# Side-chain changes in an antibody Fv against a HicA family toxin

The binder covers two helical stretches and their adjoining loops on a type II toxin-antitoxin HicA family toxin from Actinomycetes. This surface mixes basic side chains with small residues that leave the backbone accessible.

Target sequence: MTRNQEILKKLRKAARSAGCSFEFSRSGGSHDIYDLDGVMIVIPRHREINELTTLSIYKAAESKLGKKWWR

Starting antibody Fv: VH: EVQLVQSGAEVKKPGDSLKISCKGSGYDFTDYPIGWVRQKPGKGLEWMGIIYVYDSNTRYSPSSLGQVSISVDKSISTAYLQWSSLKASDTAMYYCARRGQRESTPYLSAAYDYWGQGTLVTVSS VL: QSVLTQPPSVSAAPGQKVTISCSGSNSNIGDNIVSWYQQLPETAPKLLIYENSKRPSGIPDRFSGSKSGTSATLGITGLQTGDEADYYCGTRDSSLKAGVFGTGTKVTVL

Structure prediction before any mutation:
């Protein structure tokens, strides 16, 4: 399990280095939607997020942040 | 060894179409954005636009939007810059450059770490 | 489009130090990382400094970079004739969502 706040912190740090904006866009039903420089990143609102979902979130950002950027 | 090799110099007339190329080798081409930079004779560097190769997402400077097209063919690791109708003011050196210095972090940095040799485009009547 | 302003030229004798300023705004230098590029005569640009102050492998430590507020600075110590080139700062402008380069500075070794 990975904390929601850890996922957001990791995305913000990588986006700053990559020269990409990372901004809250809107809330959905059970998710918050962030705009990573034109790519929508969907993050569950749960405090703890399972590892498969965490990996899916990181992979959605690969085009902007680099292949396997979270490792 | 990372290399960006650009197509050869072009001599054209106003109204001609043109497509110049930038072939990347020595790295996973889809993992890094490619930017295009123009340098008119005796002038500085001017950012034209960028393509995120993985998903073909593009962005243009205000001066380049609607004037050129940036594209990629992933199967041959090649990015393109294309005009449908050249103007004399398009005379310049055109560089492609890879964005993403990764020496200090596992993620891309917003710096152009490898550059092509340039393609000189001369447009005259 | 926002322009990052640099002095047109600087000069010094061999062995001396030069500094090159790059003045911008909150939407570019203020909010974004800065890189520096060297363009030797008749050549493509080469990355000199990334992430404000870091040097790629192969760039000697006599080249240094820093950023404060909306300005960035490139320092060159131990100036050599091989350093005669044009130097450009580069960053992103968040309002334009586009890359921008500085106006360029020609370094002359006297």
């Amino acid at each position: 399990m990975t904390r929601n706040q850890e996922i957001l912190k990791k995305l913000r740090k990588a986006a700053r280095s990559a020269g990409c904006s990372f901004e809250f866009s809107r809330s959905g039903g059970s998710h918050d939607i962030y705009d990573l420089d034109g790519v929508m990143i969907v993050i569950p609102r749960h405090r703890e997020i399972n590892e498969l979902t965490t990996l899916s979130i990181y992979k959605a950002a690969e085009s902007k942040l680099g292949k396997k950027w979270w490792r | 060894e990372v290399q960006l090799v650009q197509s050869g110099a072009e001599v054209k007339k106003p109204g001609d179409s043109l497509k110049i190329s930038c072939k990347g080798s020595g790295y996973d081409f889809t993992d890094y954005p490619i930017g295009w930079v123009r340098q008119k004779p005796g002038k500085g560097l001017e950012w034209m636009g960028i393509i995120y190769v993985y998903d073909s997402n593009t962005r243009y400077s205000p001066s380049s939007l609607g004037q050129v097209s940036i594209s990629v063919d992933k199967s041959i690791s090649t990015a393109y810059l294309q005009w449908s109708s050249l103007k004399a003011s398009d005379t310049a050196m055109y560089y492609c450059a890879r964005r993403g210095q990764r020496e200090s972090t596992p993620y891309l940095s917003a710096a152009y770490d490898y550059w092509g040799q340039g393609t000189l485009v001369t447009v005259s009547s | 489009q926002s322009v990052l302003t640099q002095p047109p030229s600087v000069s010094a004798a061999p062995g001396q130090k030069v500094t090159i300023s790059c003045s911008g705004s909150n939407s570019n230098i203020g909010d974004n990382i800065v890189s520096w590029y060297q363009q030797l005569p008749e050549t493509a640009p080469k990355l000199l400094i990334y992430e404000n102050s870091k040097r790629p492998s192969g760039i000697p430590d006599r080249f240094s970079g820093s950023k404060s507020g909306t300005s960035a600075t490139l320092g060159i110590t131990g100036l050599q004739t091989g350093d005669e080139a044009d130097y450009y700062c580069g960053t992103r402008d968040s309002s334009l969502k586009a890359g921008v380069f500085g106006t360029g500075t020609k370094v002359t070794v006297l």

Numbering is sequential along each chain. Binder residues are marked heavy or light, and each candidate is compared with the working design, the best so far. All structures and outcomes here are model predictions, not experimental results.

## The heavy chain along Ser63 to Lys67

With heavy N57D, predicted recognition of the target is better. Heavy Asn57, in CDR-H2, hydrogen bonds to target Lys64, whereas aspartate forms a salt bridge with it. The gain probably comes from adding a complementary charge without adding bulk. The change enters the working design.

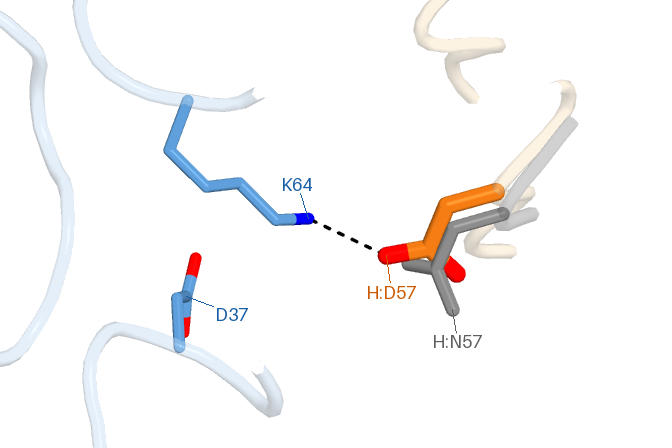
Heavy N57D beside target Asp37 and Lys64, with the old side chain gray, the new one orange and target residues blue. In every panel, a dashed line is a polar contact in that particular model; the description keeps to bonds found in a majority of the models.

Heavy D28Y is a predicted downgrade to binding. In CDR-H1, heavy Asp28 forms a salt bridge with target Lys67, while tyrosine finds no lasting contact. Heavy Thr30 also loses its hydrogen bond to that lysine. A new backbone bond from heavy Leu108 to target Ser17 apparently does not compensate.

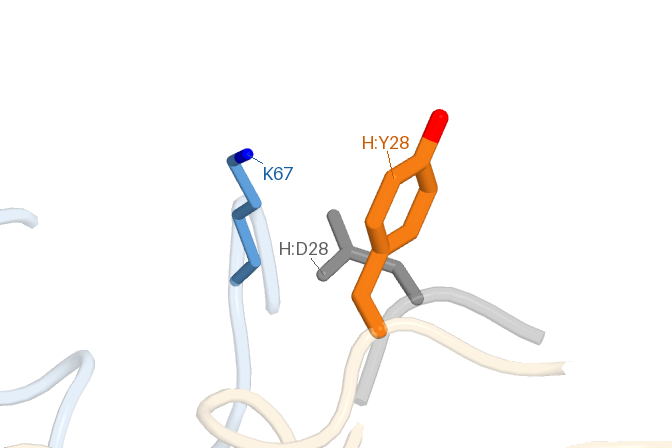
Heavy D28Y beside target Lys67.

Once heavy L108M and A110G are introduced, the Fv is predicted to bind far more weakly. In CDR-H3, heavy Leu108 pairs its backbone with the target's and rests against Leu65 and Gly66, while heavy Ala110 bonds to the backbone of target Ser17. The candidate has no reliable pose. Both replacements add flexibility and may loosen the loop, but their effects cannot be separated.

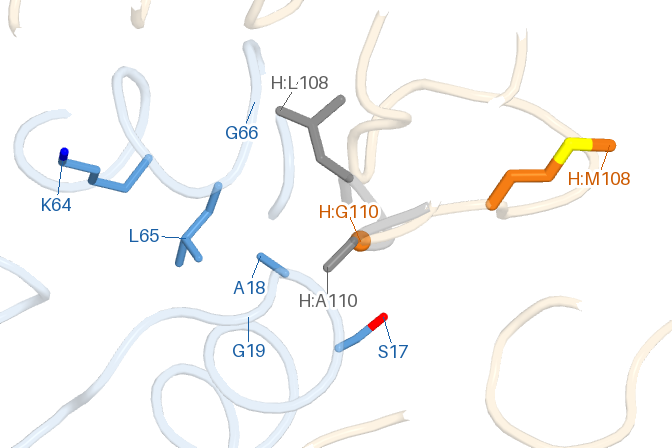
Heavy L108M and A110G overlaid on the earlier pose, near target Ser17, Ala18, Leu65 and Gly66.

Heavy D31H with Y52F seems, in the model, to disfavor complex formation strongly. Heavy Asp31 originally lies against target Lys67, and heavy Tyr52 against target Lys64. The pair removes a negative charge and a hydroxyl near these lysines, but no trustworthy pose remains to show which matters.

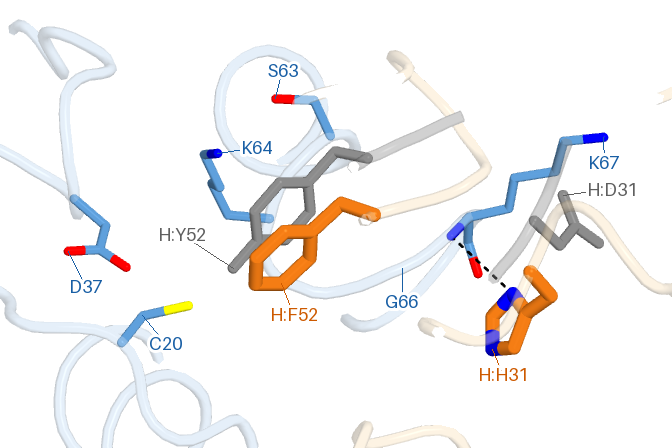
Heavy D31H and Y52F near target Lys64 and Lys67.

The heavy Y52W candidate shows improved predicted binding. Like tyrosine, tryptophan lies against target Lys64, and its broader ring plausibly covers the lysine's hydrocarbon chain better. Heavy Asp55 loses a hydrogen bond to target Ser63, but the change is kept. The tyrosine hydroxyl thus appears dispensable, at least with a larger ring.

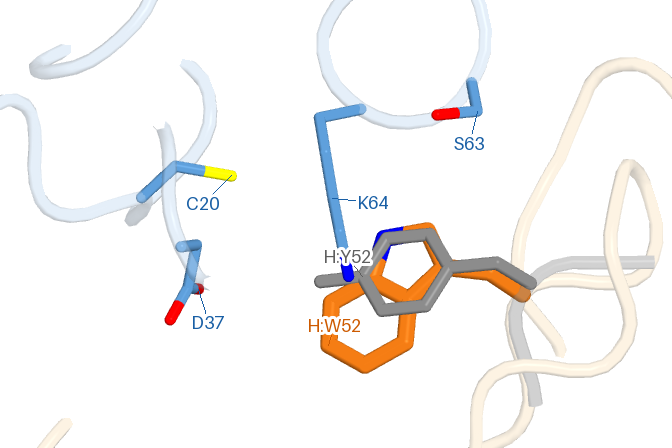
Heavy Y52W near target Asp37, Ser63 and Lys64.

With heavy D55N and D113Q, predicted recognition is much poorer. Heavy Asp55 now only grazes target Ser63, and heavy Asp113, at the base of CDR-H3, makes no stable target contact. The model cannot place this candidate with confidence, and the old contacts do not explain the drop.

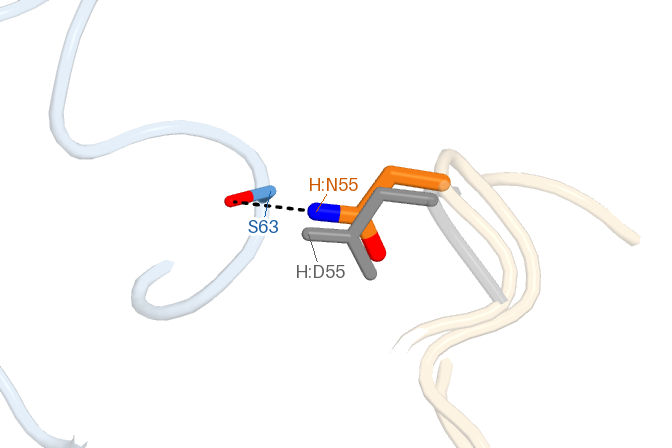
Heavy D55N beside target Ser63.

Heavy W52Y with R59T amounts to a large downgrade in modelled binding. The restored tyrosine still meets target Lys64, and the bond from heavy Asp55 to target Ser63 returns. Threonine, however, loses the salt bridge and backbone hydrogen bond that heavy Arg59 makes with target Asp37. Since the reversion undoes only a moderate gain, the arginine probably matters too, despite sitting near the positive Lys64.

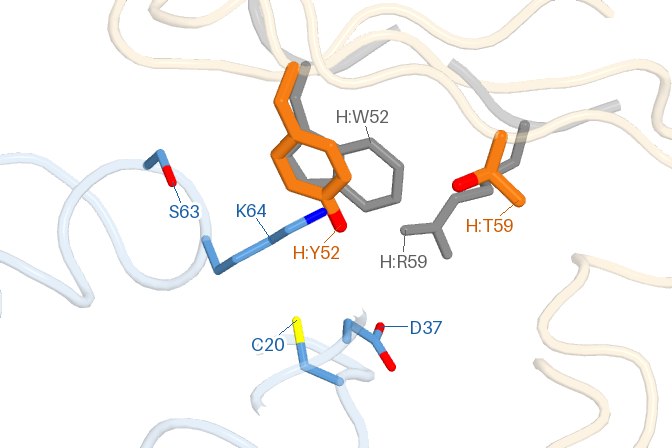
Heavy W52Y and R59T near target Asp37 and Lys64.

## The light chain and the rim of the site

Once light I33L and G99Y are introduced, the Fv becomes a tighter binder in the prediction. In CDR-L1, light Ile33 rests on target Ser17, whereas leucine rests on target Arg16, perhaps fitting its long hydrocarbon stem. Light position 99, in CDR-L3, has no persistent target contact before or after, and heavy Ala110 stops packing against target Ala18. Both changes are carried forward, and neither can be credited alone.

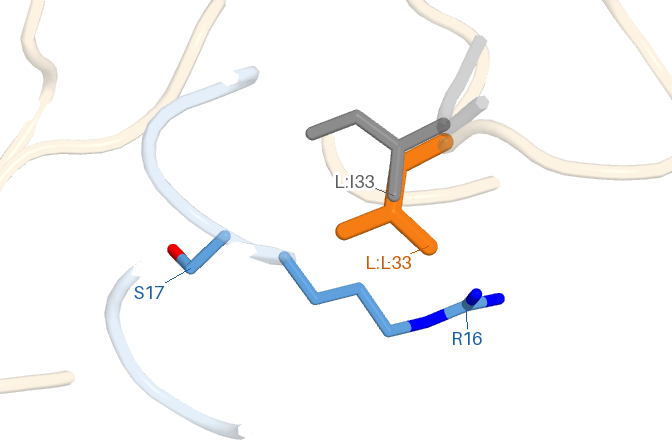
Light I33L beside target Arg16 and Ser17.

Heavy D31E with light E51T seems to leave predicted complex formation about the same. Heavy Glu31 gains a salt bridge to target Lys67 but gives up the aspartate's bond to that residue's backbone. In CDR-L2, threonine loses the hydrogen bond from light Glu51 to target Ser17, and heavy Thr30 and Tyr54 also shed contacts. Gains and losses may cancel, and the pair is not kept.

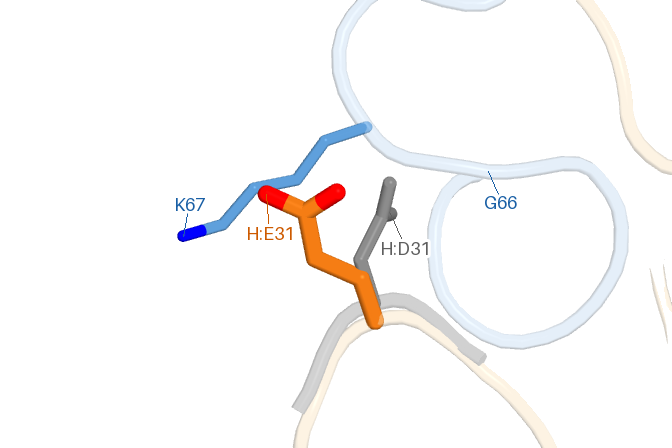
Heavy D31E beside target Gly66 and Lys67.

The candidate with heavy P106I and light E51V shows sharply reduced predicted binding. Heavy Pro106 lies against target Trp69 and Arg71, and light Glu51 bonds to target Ser17; no dependable pose emerges for their replacements. The preceding candidate tolerates losing that bond, so suspicion falls on the loss of proline's rigidity, although valine may contribute.

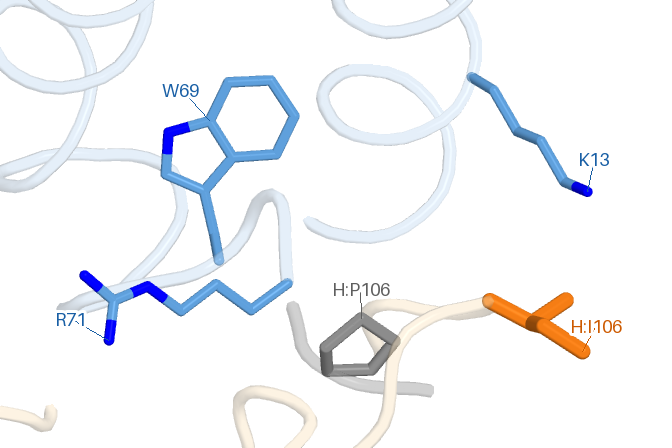
Heavy P106I overlaid on the earlier pose, near target Lys13, Trp69 and Arg71.

With heavy D55N alone, predicted recognition is intact. Asparagine turns a marginal contact with target Ser63 into packing and a hydrogen bond, while heavy Arg59 loses its bond to the backbone of target Asp37. This apparent trade brings no advantage, and the aspartate stays.

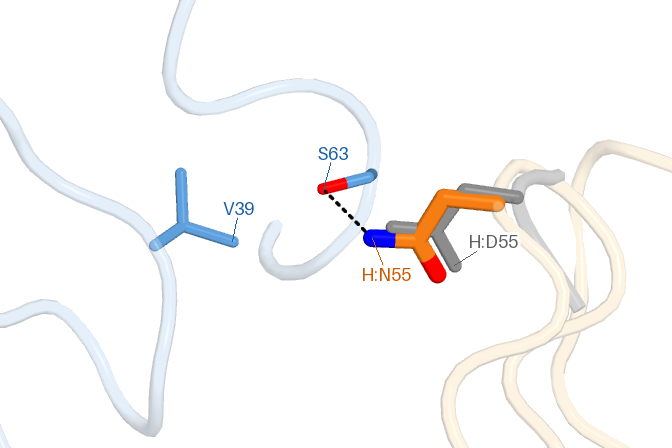
Heavy D55N near target Val39 and Ser63.

Heavy Y54G is a downgrade to computed binding. Heavy Tyr54, in CDR-H2, hydrogen bonds to target Glu62 and lies against target Ser63 and Lys67. Glycine keeps none of these contacts, which suggests that the ring and its polar tip fill useful space.

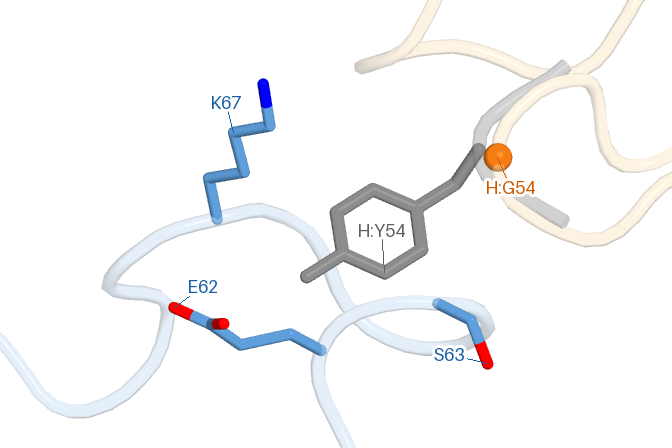
Heavy Y54G near target Glu62, Ser63 and Lys67.

## CDR-H3 and its base

Once heavy S109T and A110V are introduced, the Fv is expected to be a far weaker binder. Heavy Thr109, like serine, only brushes target Ser17 and Ala18. Heavy Val110 keeps the backbone bond to Ser17 and adds contact with target Gly19. Heavy Tyr107 reaches target Lys13, but heavy Asp28, Thr30 and Asp31 lose polar bonds to target Lys67. Two branched side chains may crowd the loop and shift the Fv, though neither is tested alone.

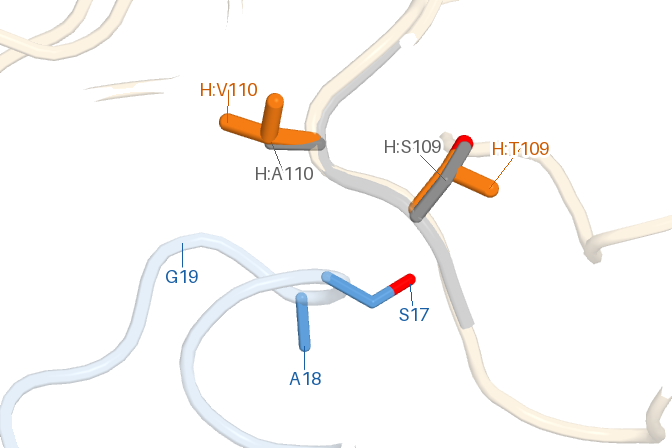
Heavy S109T and A110V beside target Ser17, Ala18 and Gly19.

Heavy D113Q alone is predicted to disfavor complex formation. Neither side chain holds a target contact, so the effect is presumably indirect, perhaps through loop shape. CDR-H3 gains contacts with target Lys13 and Lys68, while heavy Thr30, Asp31 and Tyr54 lose contacts with target Lys67. This change may therefore explain part of the earlier drop with heavy D55N.

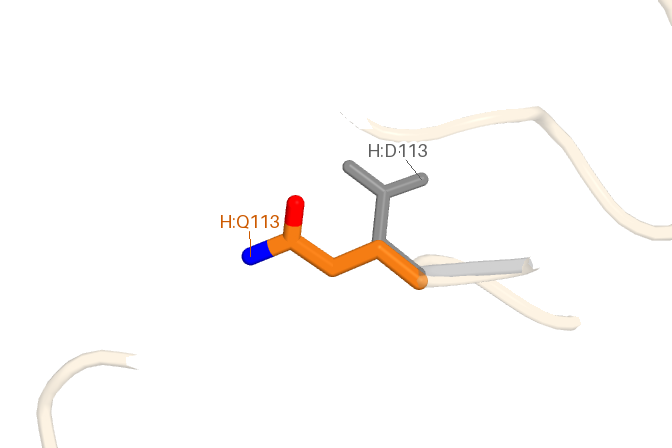
Heavy D113Q, with no target residue close enough to be drawn.

The heavy R99H candidate shows greatly reduced modelled binding. Heavy Arg99 donates a hydrogen bond to the backbone of target Ala18, at the end of a helix. With histidine, the pose is uncertain. This shorter, mostly neutral side chain probably cannot replace the arginine's reach and charge.

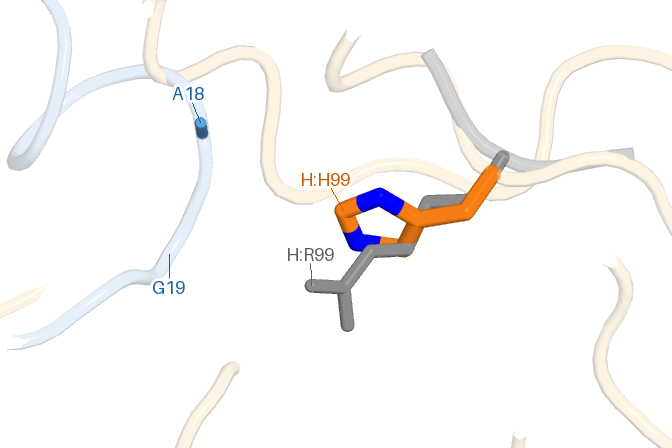
Heavy R99H overlaid on the earlier pose, near target Ala18 and Gly19.

With heavy R102T, predicted recognition is essentially unchanged. Heavy Arg102 bonds to the backbone of target Lys67, whereas threonine only skims target Ser17. Heavy Tyr107 gains contact with target Lys13, and heavy Asp28, Thr30 and Asp31 lose their polar bonds to Lys67. The contacts do not explain this tolerance, which cautions against blaming earlier drops on Lys67 alone. The change is not kept.

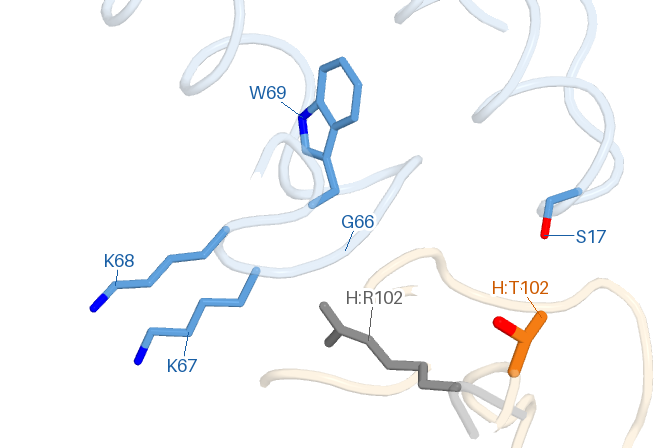
Heavy R102T near target Ser17, Lys67 and Trp69.

## What the target wants from a binder

The best design carries heavy Y52W and N57D with light I33L and G99Y. It is predicted to bind far better than the start, with moderate confidence in the modelled interface.

Final sequence: VH: EVQLVQSGAEVKKPGDSLKISCKGSGYDFTDYPIGWVRQKPGKGLEWMGIIWVYDSDTRYSPSSLGQVSISVDKSISTAYLQWSSLKASDTAMYYCARRGQRESTPYLSAAYDYWGQGTLVTVSS VL: QSVLTQPPSVSAAPGQKVTISCSGSNSNIGDNLVSWYQQLPETAPKLLIYENSKRPSGIPDRFSGSKSGTSATLGITGLQTGDEADYYCGTRDSSLKAYVFGTGTKVTVL

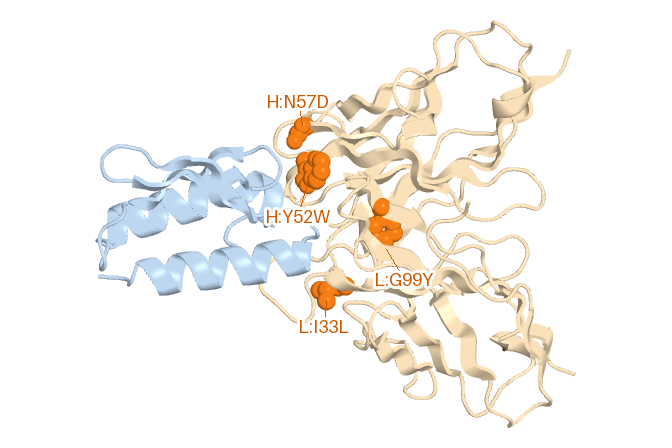
The whole final complex, with the target pale blue, the binder pale orange and side chains that differ from the start as orange spheres.

The predictions favor meeting target Lys64 with a large aromatic ring at heavy 52 and a carboxylate at heavy 57. They also favor aspartate at heavy 28 near target Lys67, tyrosine at heavy 54 near target Glu62, and arginine at heavy 99 for the backbone of target Ala18. On evidence from paired changes, they support heavy Arg59 facing target Asp37, and light Leu33 against target Arg16 together with light Tyr99.

CDR-H3 appears best left with Pro106 against target Trp69, Leu108 and Ala110 bonded to the target backbone, and Asp113 at its base. The model disfavors both the more flexible and the bulkier pair tried around heavy 108 to 110, as well as removing the ring at heavy 54 or shortening heavy Arg99. Heavy 55 and 102 each tolerate a neutral polar replacement, with no predicted gain.